# Substitutions in a minibinder against an HTH Mu-type domain-containing protein

The target was an HTH Mu-type domain-containing protein from Pseudomonadota.

Target sequence: MTGELPLTVQVPAEDWAYAQRRIAFMEALLLRVVRERRQLQEWFTAAELAEQRLPGLPGTRAAITRKARRENWLCLPVKRQDRRSVAYHVSALPPRAFDALIARILDLPALDAGSFAIADLPKPQGVAEPVPDNTAPPWVLPLMRILRNEAHGDLSLAWRTLPDHLAPGTVLPDVHEAARILLRLGLA

Starting binder sequence: SSSFAREFGRELGRLGNRLLRLARFIRDQYPDLSDEEYDRIAGELYADFRELVDREYEYFRRYFRQ

Predicted complex (target, then binder):
């Protein structure tokens, strides 16, 4: 054998239990977003994050800003109270801070066994890593370029712009199927 | 014990961000859906999300064996 064999890792039960609670929380968030039609705030300034006093984050604006720079957090210029600032996407937050912030945004009770129903998750399997499906429909890469370069993360705008960037005759799926494809490919 | 949890948790956060972005995308395009249609859409997105979670878990399980 000329290369290393794949290795497996054992995950402590408490780490897996934490991940399962986080997954259940995100499942609840998904259902609320889809069914309740609420606009969710996804972009927060360092000041806004500091005011939340989130677990797993520094307590000051300056310290959060340094952490965001050090870790290269996804950021976006915004206006807050008529002043320009930098906002960070919720996806950049450490797990504990993410869970706490989203619970407050959705006015959910604190996450514990008595306050929140947690769905069972599939058991881990000792399965070889799947071969990635690297065949993407022809509309996907142009969409991602628009999203990144022109739409600044606004997927609906990128989708509306997309036909102008496609070869004639390119067939687009409906929005629902497009969303499923993007999710499965790990994009968006 | 915290290294796996932190790294896997960061990837779950990225998956959660994708789900929220995709849910917003569907909501923006389908403002008049019935409750039944929203339930169907949520169920399909949830099933796909569960498959991604399983794949990310297995990837990180193998990665942290090093």
């Amino acid at each position: 054998m000329t290369g290393e064999l794949p290795l497996t890792v054992q995950v402590p039960a408490e780490d897996w239990a934490y991940a399962q609670r986080r997954i259940a929380f995100m499942e609840a968030l998904l259902l609320r977003v889809v069914r309740e039609r609420r606009q969710l705030q996804e972009w927060f300034t360092a000041a806004e994050l500091a005011e939340q006093r989130l677990p797993g984050l520094p307590g000051t604006r300056a310290a959060i800003t340094r952490k965001a720079r050090r870790e290269n957090w996804l950021c976006l210029p915004v206006k807050r109270q008529d002043r320009r600032s930098v906002a960070y996407h919720v996806s950049a937050l450490p797990p504990r801070a993410f869970d706490a912030l989203i619970a407050r945004i959705l006015d959910l009770p604190a996450l514990d066994a008595g306050s929140f129903a947690i769905a069972d998750l599939p058991k881990p399997q000792g399965v070889a890593e799947p071969v990635p499906d690297n065949t993407a429909p022809p509309w996907v890469l142009p969409l991602m370029r628009i999203l990144r370069n022109e739409a600044h993360g606004d997927l609906s705008l990128a989708w509306r712009t997309l036909p102008d960037h496609l070869a004639p005759g390119t067939v687009l799926p409906d929005v629902h199927e497009a969303a499923r494809i993007l999710l499965r490919l790990g994009l968006a | 014990s915290s290294s796996f949890a932190r790294e896997f948790g960061r990837e779950l956060g990225r998956l959660g961000n994708r789900l929220l972005r995709l849910a917003r995308f569907i909501r923006d395009q389908y403002p008049d859906l019935s409750d039944e249609e929203y339930d169907r859409i949520a169920g399909e997105l949830y099933a796909d999300f569960r498959e991604l979670v399983d794949r990310e878990y297995e990837y990180f399980r193998r990665y942290f064996r090093q």

All structures and binding outcomes here were computed predictions, and none was measured.

## Mutant 1

Versus the starting design, the binder with Arg18 to Gln and Glu44 to Asp was predicted to bind more strongly, and it became the running best. In the first helix, Gln18 added hydrogen bonds to the target backbone at Leu182 and Leu187. In the second, the shorter Asp44 kept glutamate's hydrogen bond to target His176 and salt bridge with Arg180, and also met Pro124. Neither substitution could be credited alone.

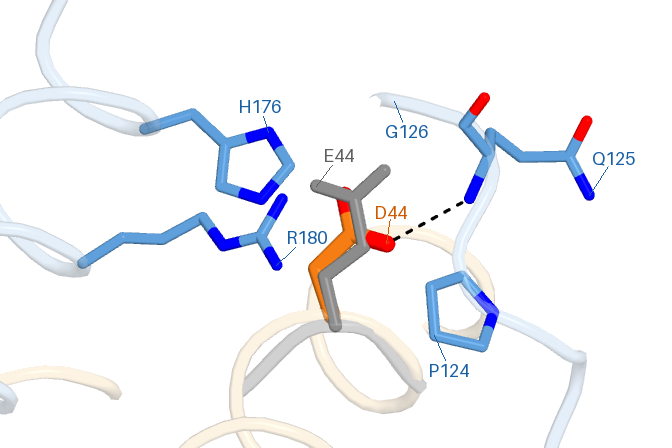
Glu44 to Asp near target Pro124, His176 and Arg180, with the old side chain gray, the new one orange and target residues blue. Throughout, dashed lines are the polar contacts of just the one model drawn; the text goes by what most predictions agree on, which may be fewer bonds.

## Mutant 2

For Ile26 to Gln with Phe49 to Pro, the model gave severely impaired binding. Ile26 had rested against target Ala179 and Phe49 against Met26, whereas the mutant could not be placed reliably. Glutamine made a hydrophobic contact polar, and proline probably disrupted the second helix; either might have been responsible.

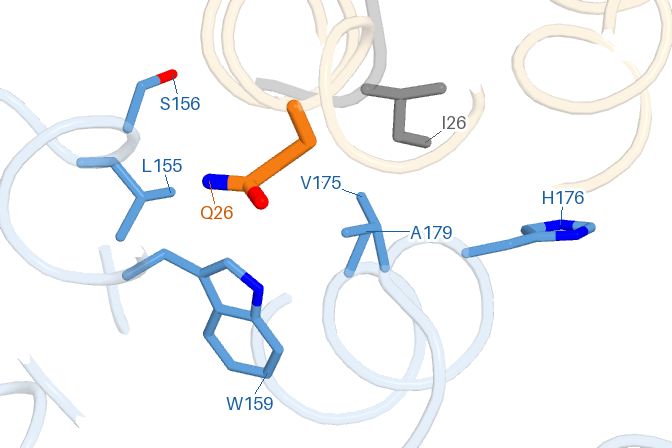
Ile26 to Gln, laid onto the earlier pose, near target Val175, His176 and Ala179.

## Mutant 3

Introducing Leu12 to Phe and Pro31 to Ala loosened predicted binding. Phe12 kept leucine's contacts with target Arg22 and Ile23 and reached Met26. In the binder's loop, Ala31 lost proline's backbone hydrogen bond to target Arg37, and neighboring Tyr30 lost its bond to target Val175. A more flexible loop may have outweighed the added packing.

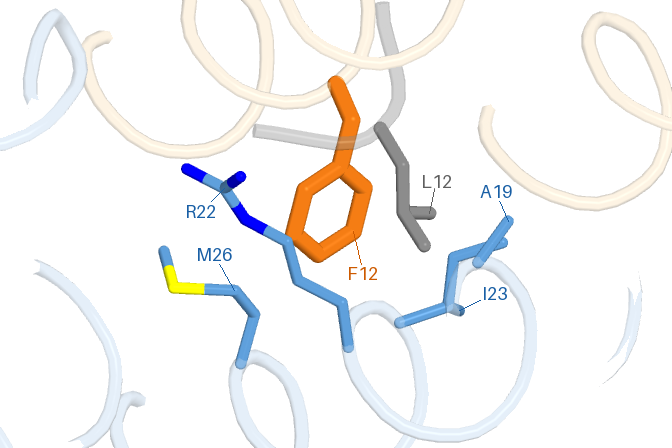
Leu12 to Phe beside target Arg22, Ile23 and Met26.

## Mutant 4

With Asp48 to Met, the binder likely ranked below the running best. Asp48, in the second helix, had formed a salt bridge with target Arg180, and the mutant's placement was uncertain. An uncharged methionine presumably suited this arginine-rich surface poorly.

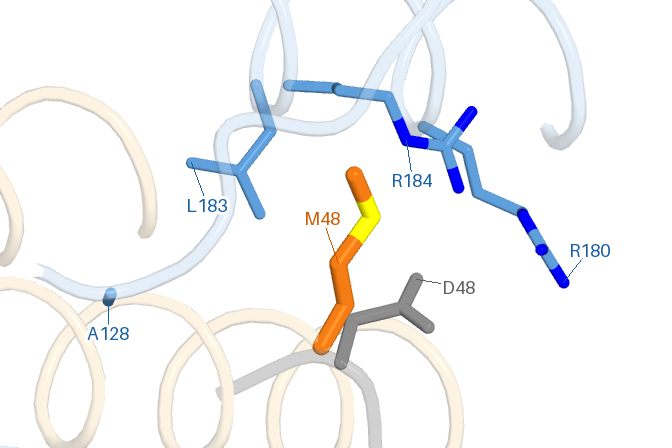
Asp48 to Met near target Arg180, Leu183 and Arg184.

## Mutant 5

Versus the running best, the mutant with Leu22 to Phe and Phe64 to Tyr was probably a far weaker binder, and no dependable pose emerged. Leu22 had nestled among target Ala179, Leu182 and Leu183, where an aromatic ring may have been too bulky. Phe64, near the binder's end, had touched target Val9, so its added hydroxyl could also have contributed.

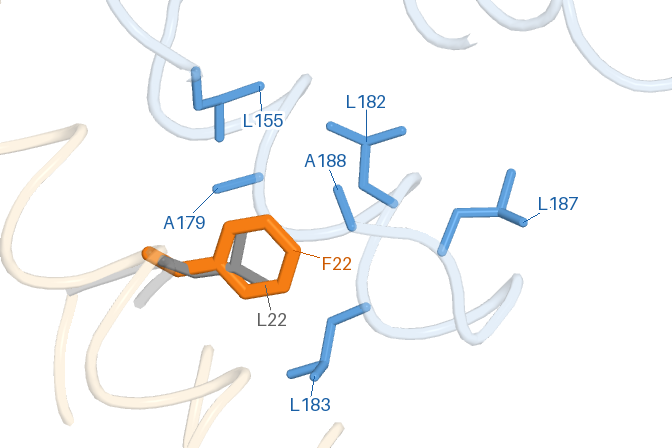
Leu22 to Phe among target Ala179, Leu182 and Leu183.

## Mutant 6

The prediction for Gly13 to Ser with Tyr46 to Trp was improved binding, and both were carried forward. Gly13 had only grazed target Arg22, whereas serine hydrogen-bonded to it. Trp46 gave up tyrosine's hydrogen bond to target Glu27 but still lay against Glu27 and Leu121, and spread onto Ile23, Met26 and Leu30. The larger ring plausibly covered this hydrophobic face better, although serine, which favors helices more than glycine does, may have shared the gain.

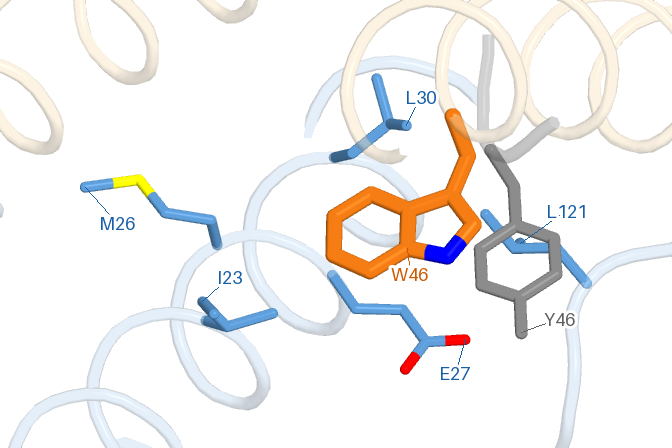
Tyr46 to Trp against target Ile23, Met26, Glu27, Leu30 and Leu121.

## Mutant 7

Introducing Asp35 to His left predicted binding about steady, and the running best was kept. At the start of the second helix, both side chains merely brushed target Arg35, suggesting that the acid contributed little here.

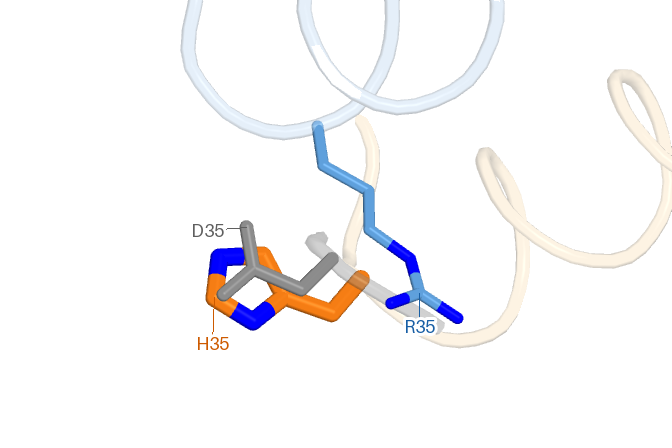
Asp35 to His beside target Arg35.

## Mutant 8

With Gln29 to Pro, the binder was predicted to rank far below the running best. Gln29 had leaned on target Val175, and the mutant found no trustworthy placement. Proline lacks a backbone amide hydrogen and probably distorted the end of the first helix.

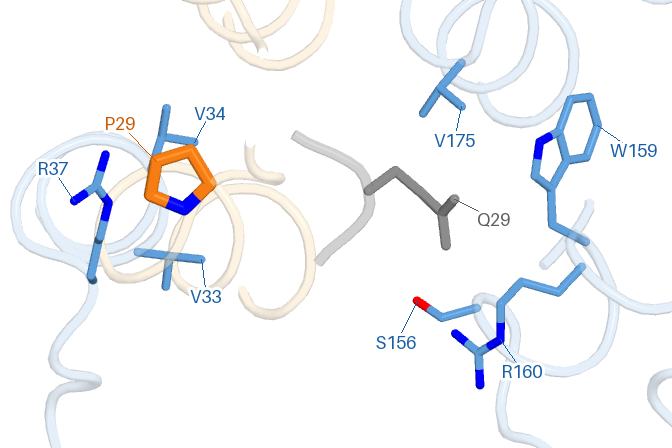
Gln29 to Pro, laid onto the earlier pose, near target Ser156, Trp159 and Val175.

## Mutant 9

Against the running best, Ile41 to His with Leu52 to Phe gave what was probably a much weaker binder. His41 touched target His176, as isoleucine had. Leu52 had fitted against target Leu183 and Arg184, but Phe52 held no lasting contact. Poor accommodation of the ring seemed the likelier cause, though it was not tested alone.

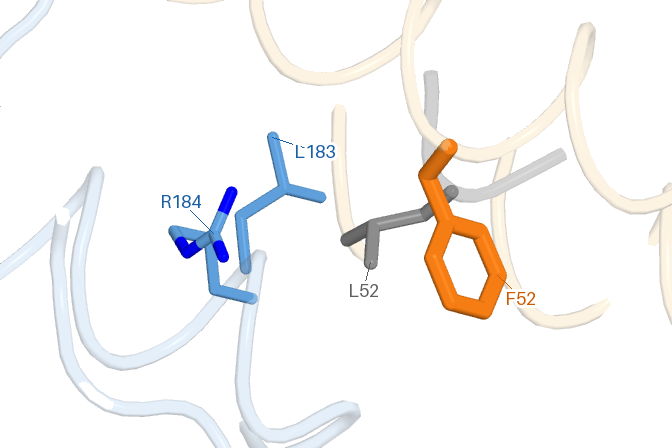
Leu52 to Phe near target Leu183 and Arg184.

## Mutant 10

For Asn17 to Ala, the model indicated improved binding, and this mutant became the running best. Asn17, in the first helix, had made no consistent contact, whereas alanine settled against target Phe98. Binder Ser13 also reached Phe98, and binder Arg21 gained a salt bridge with target Glu42 and a hydrogen bond to His89. A small, helix-favoring side chain apparently let this stretch sit closer.

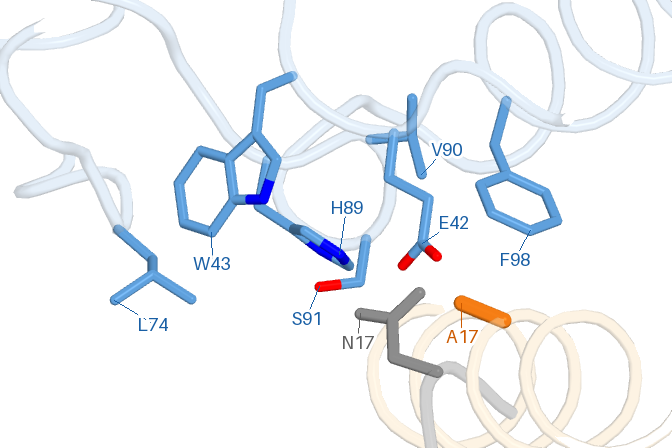
Asn17 to Ala near target Glu42, His89 and Phe98.

## Mutant 11

Introducing Arg21 to Tyr and Ile26 to Glu sharply loosened predicted binding, leaving the pose unresolved. Tyrosine could not reproduce arginine's salt bridge with target Glu42, and the hydrogen bonds to His89 and the Ala188 backbone were also at stake. Glutamate put a charge where Ile26 had met target Val175, His176 and Ala179. Both polar replacements of Ile26 had now fared badly, but each alongside another substitution.

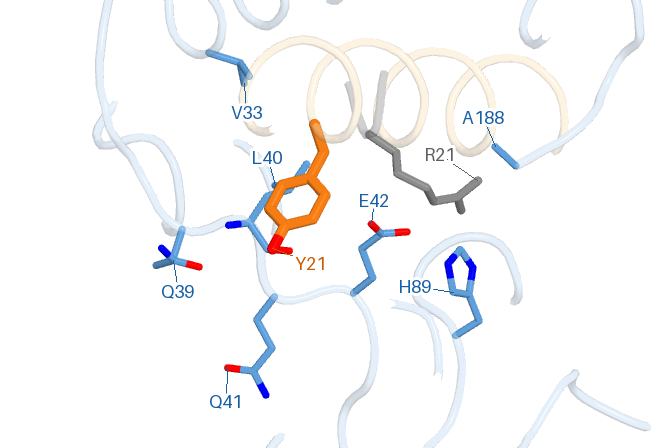
Arg21 to Tyr, laid onto the earlier pose, near target Glu42, His89 and Ala188.

## Mutant 12

With Arg27 to Trp and Asp35 to Trp, the binder likely ranked far below the running best. Trp27 removed a like-charge pairing with target Arg37 and also contacted Val33, Arg38 and Gln39. Trp35 lay against target Arg35 without the salt bridge that Asp35 made in the running best. Since histidine had earlier been tolerated there, these contacts did not readily explain so large a drop.

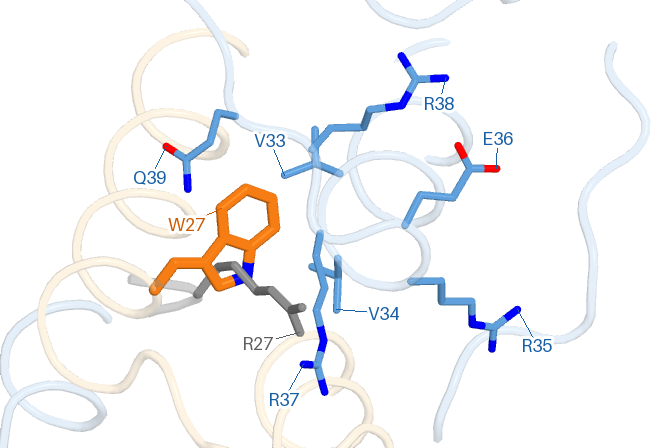
Arg27 to Trp near target Val33, Arg37, Arg38 and Gln39.

## Mutant 13

Versus the running best, the Ile41 to Pro mutant was probably an equally good binder, and it was not carried forward. Proline preserved isoleucine's contact with target His176. Its position fairly early in the second helix may have limited the usual cost to the backbone.

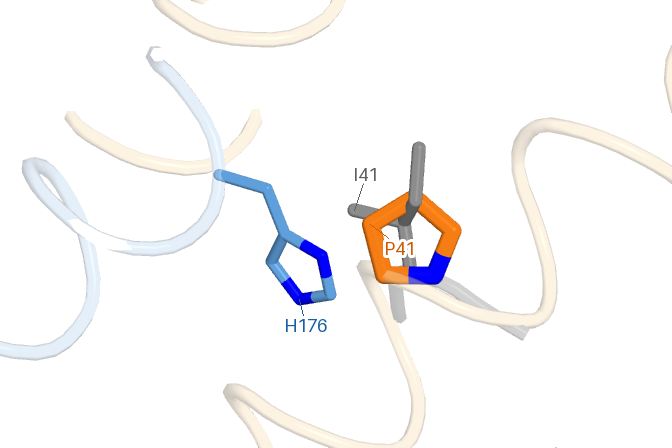
Ile41 to Pro beside target His176.

## Mutant 14

The model's result for Arg10 to Lys with Asp44 to Ala was impaired binding. Binder residue 10 only skimmed target Pro95 in either form. Ala44 still touched target Arg180 but lost the salt bridge, along with the hydrogen bond to His176. Removal of the carboxylate was the more plausible cause, though not isolated.

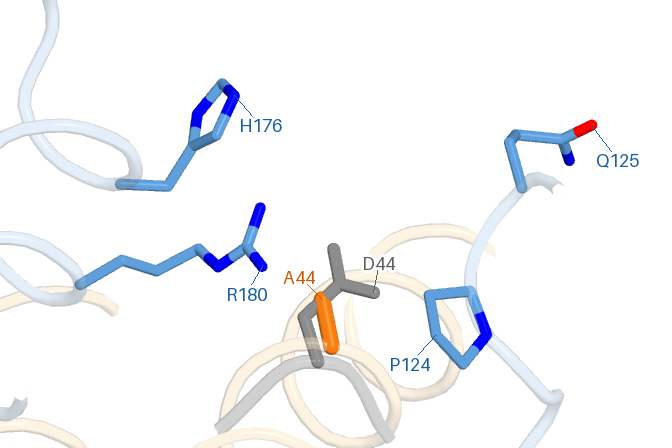
Asp44 to Ala near target His176 and Arg180.

## Mutant 15

Introducing Gln18 to Thr kept predicted binding roughly level, so glutamine stayed. The shorter threonine lost the hydrogen bonds to the target backbone at Leu182 and Leu187, while binder Leu45 and Asp48 gained contact with target Leu183. Those bonds therefore seemed dispensable, or were compensated elsewhere.

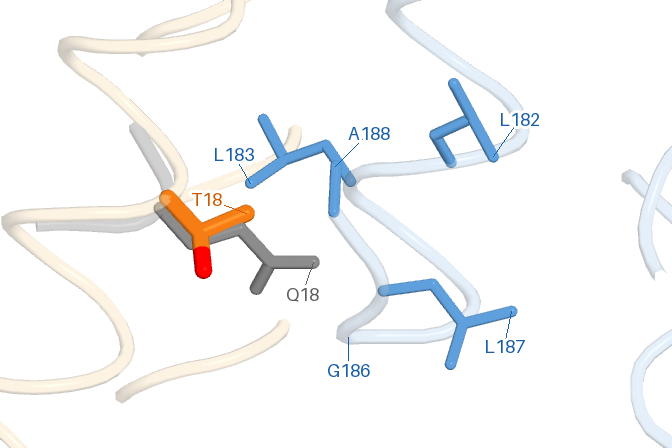
Gln18 to Thr near target Leu182, Leu183 and Leu187.

## Mutant 16

With Phe4 to Leu, the binder likely ranked alongside the running best, which was retained. Phe4 had touched target Val11, and leucine had no persistent partner. This contact at the tip of the first helix appeared peripheral.

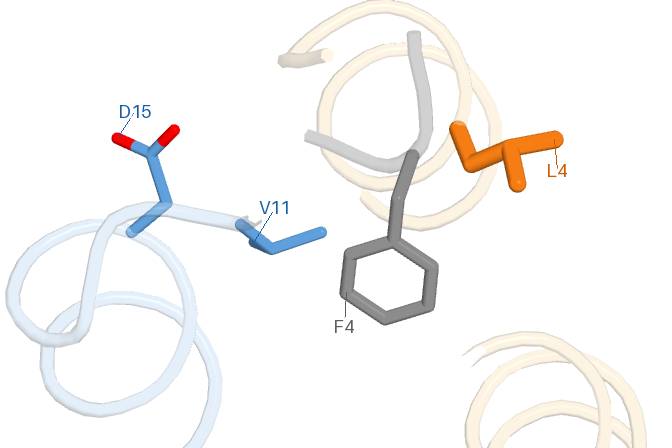
Phe4 to Leu near target Val11 and Asp15.

## Mutant 17

Compared with the running best, the mutant with Arg24 to Lys and Leu45 to Glu was probably a far weaker binder. Lysine kept the charge but lost arginine's salt bridge with target Glu42 and hydrogen bond to the Leu40 backbone. Leu45 had rested on target Arg180, whereas Glu45 lay against hydrophobic Leu30, a likely costly place for a charge. Either substitution could have driven the loss.

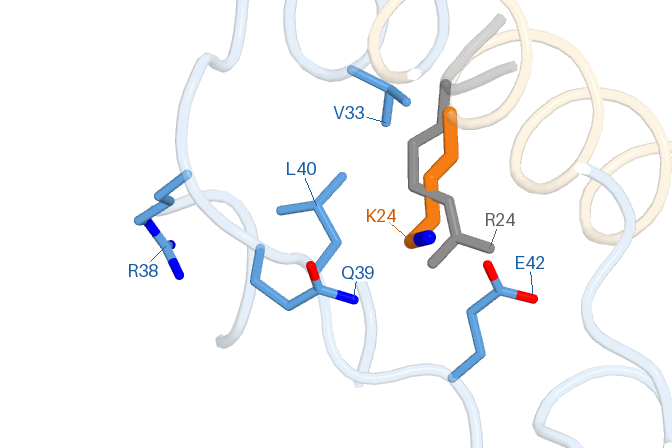
Arg24 to Lys near target Gln39, Leu40 and Glu42.

## The final design and what the predictions favored

The overall best was mutant 10, carrying Gly13 to Ser, Asn17 to Ala, Arg18 to Gln, Glu44 to Asp and Tyr46 to Trp. It was predicted to bind far better than the starting design, with a confidently modelled interface.

Final binder sequence: SSSFAREFGRELSRLGAQLLRLARFIRDQYPDLSDEEYDRIAGDLWADFRELVDREYEYFRRYFRQ

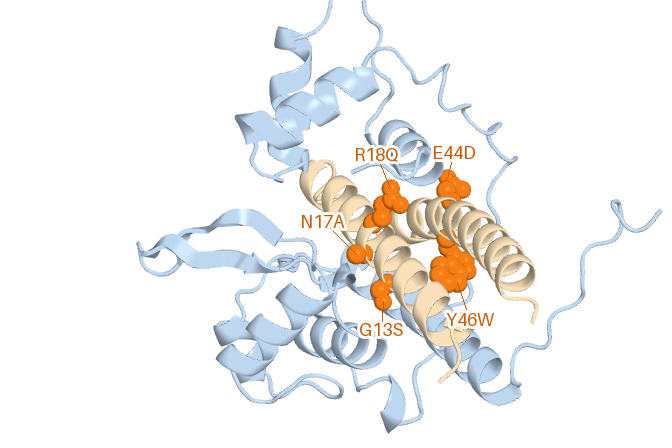
The whole final complex, with the target pale blue, the binder pale orange and side chains differing from the start as orange spheres.

The predictions favored hydrophobic binder residues on two target surfaces. Leu22, Ile26 and Leu52 covered the stretch from target Val175 to Leu183, while Leu12, Trp46 and Phe49 covered the face around target Ile23 and Met26. Small Ala17 suited the approach to target Phe98, and was the only retained substitution tested alone.

Around these, the favored pattern was complementary polar chemistry: acids at binder positions 44 and 48 facing target His176, Arg180 and Arg184, arginines at 21 and 24 facing target Glu42, and serine at 13 beside target Arg22. Binder positions 4, 18, 35 and 41 each tolerated an alternative.

The predictions disfavored methionine at binder position 48 and proline at 29. Less certainly, because they came in pairs, they argued against polar residues at 26 or 45, phenylalanine at 22 or 52, proline at 49, tryptophans at 27 and 35, and loss of Pro31, Arg21, Arg24 or the acid at 44.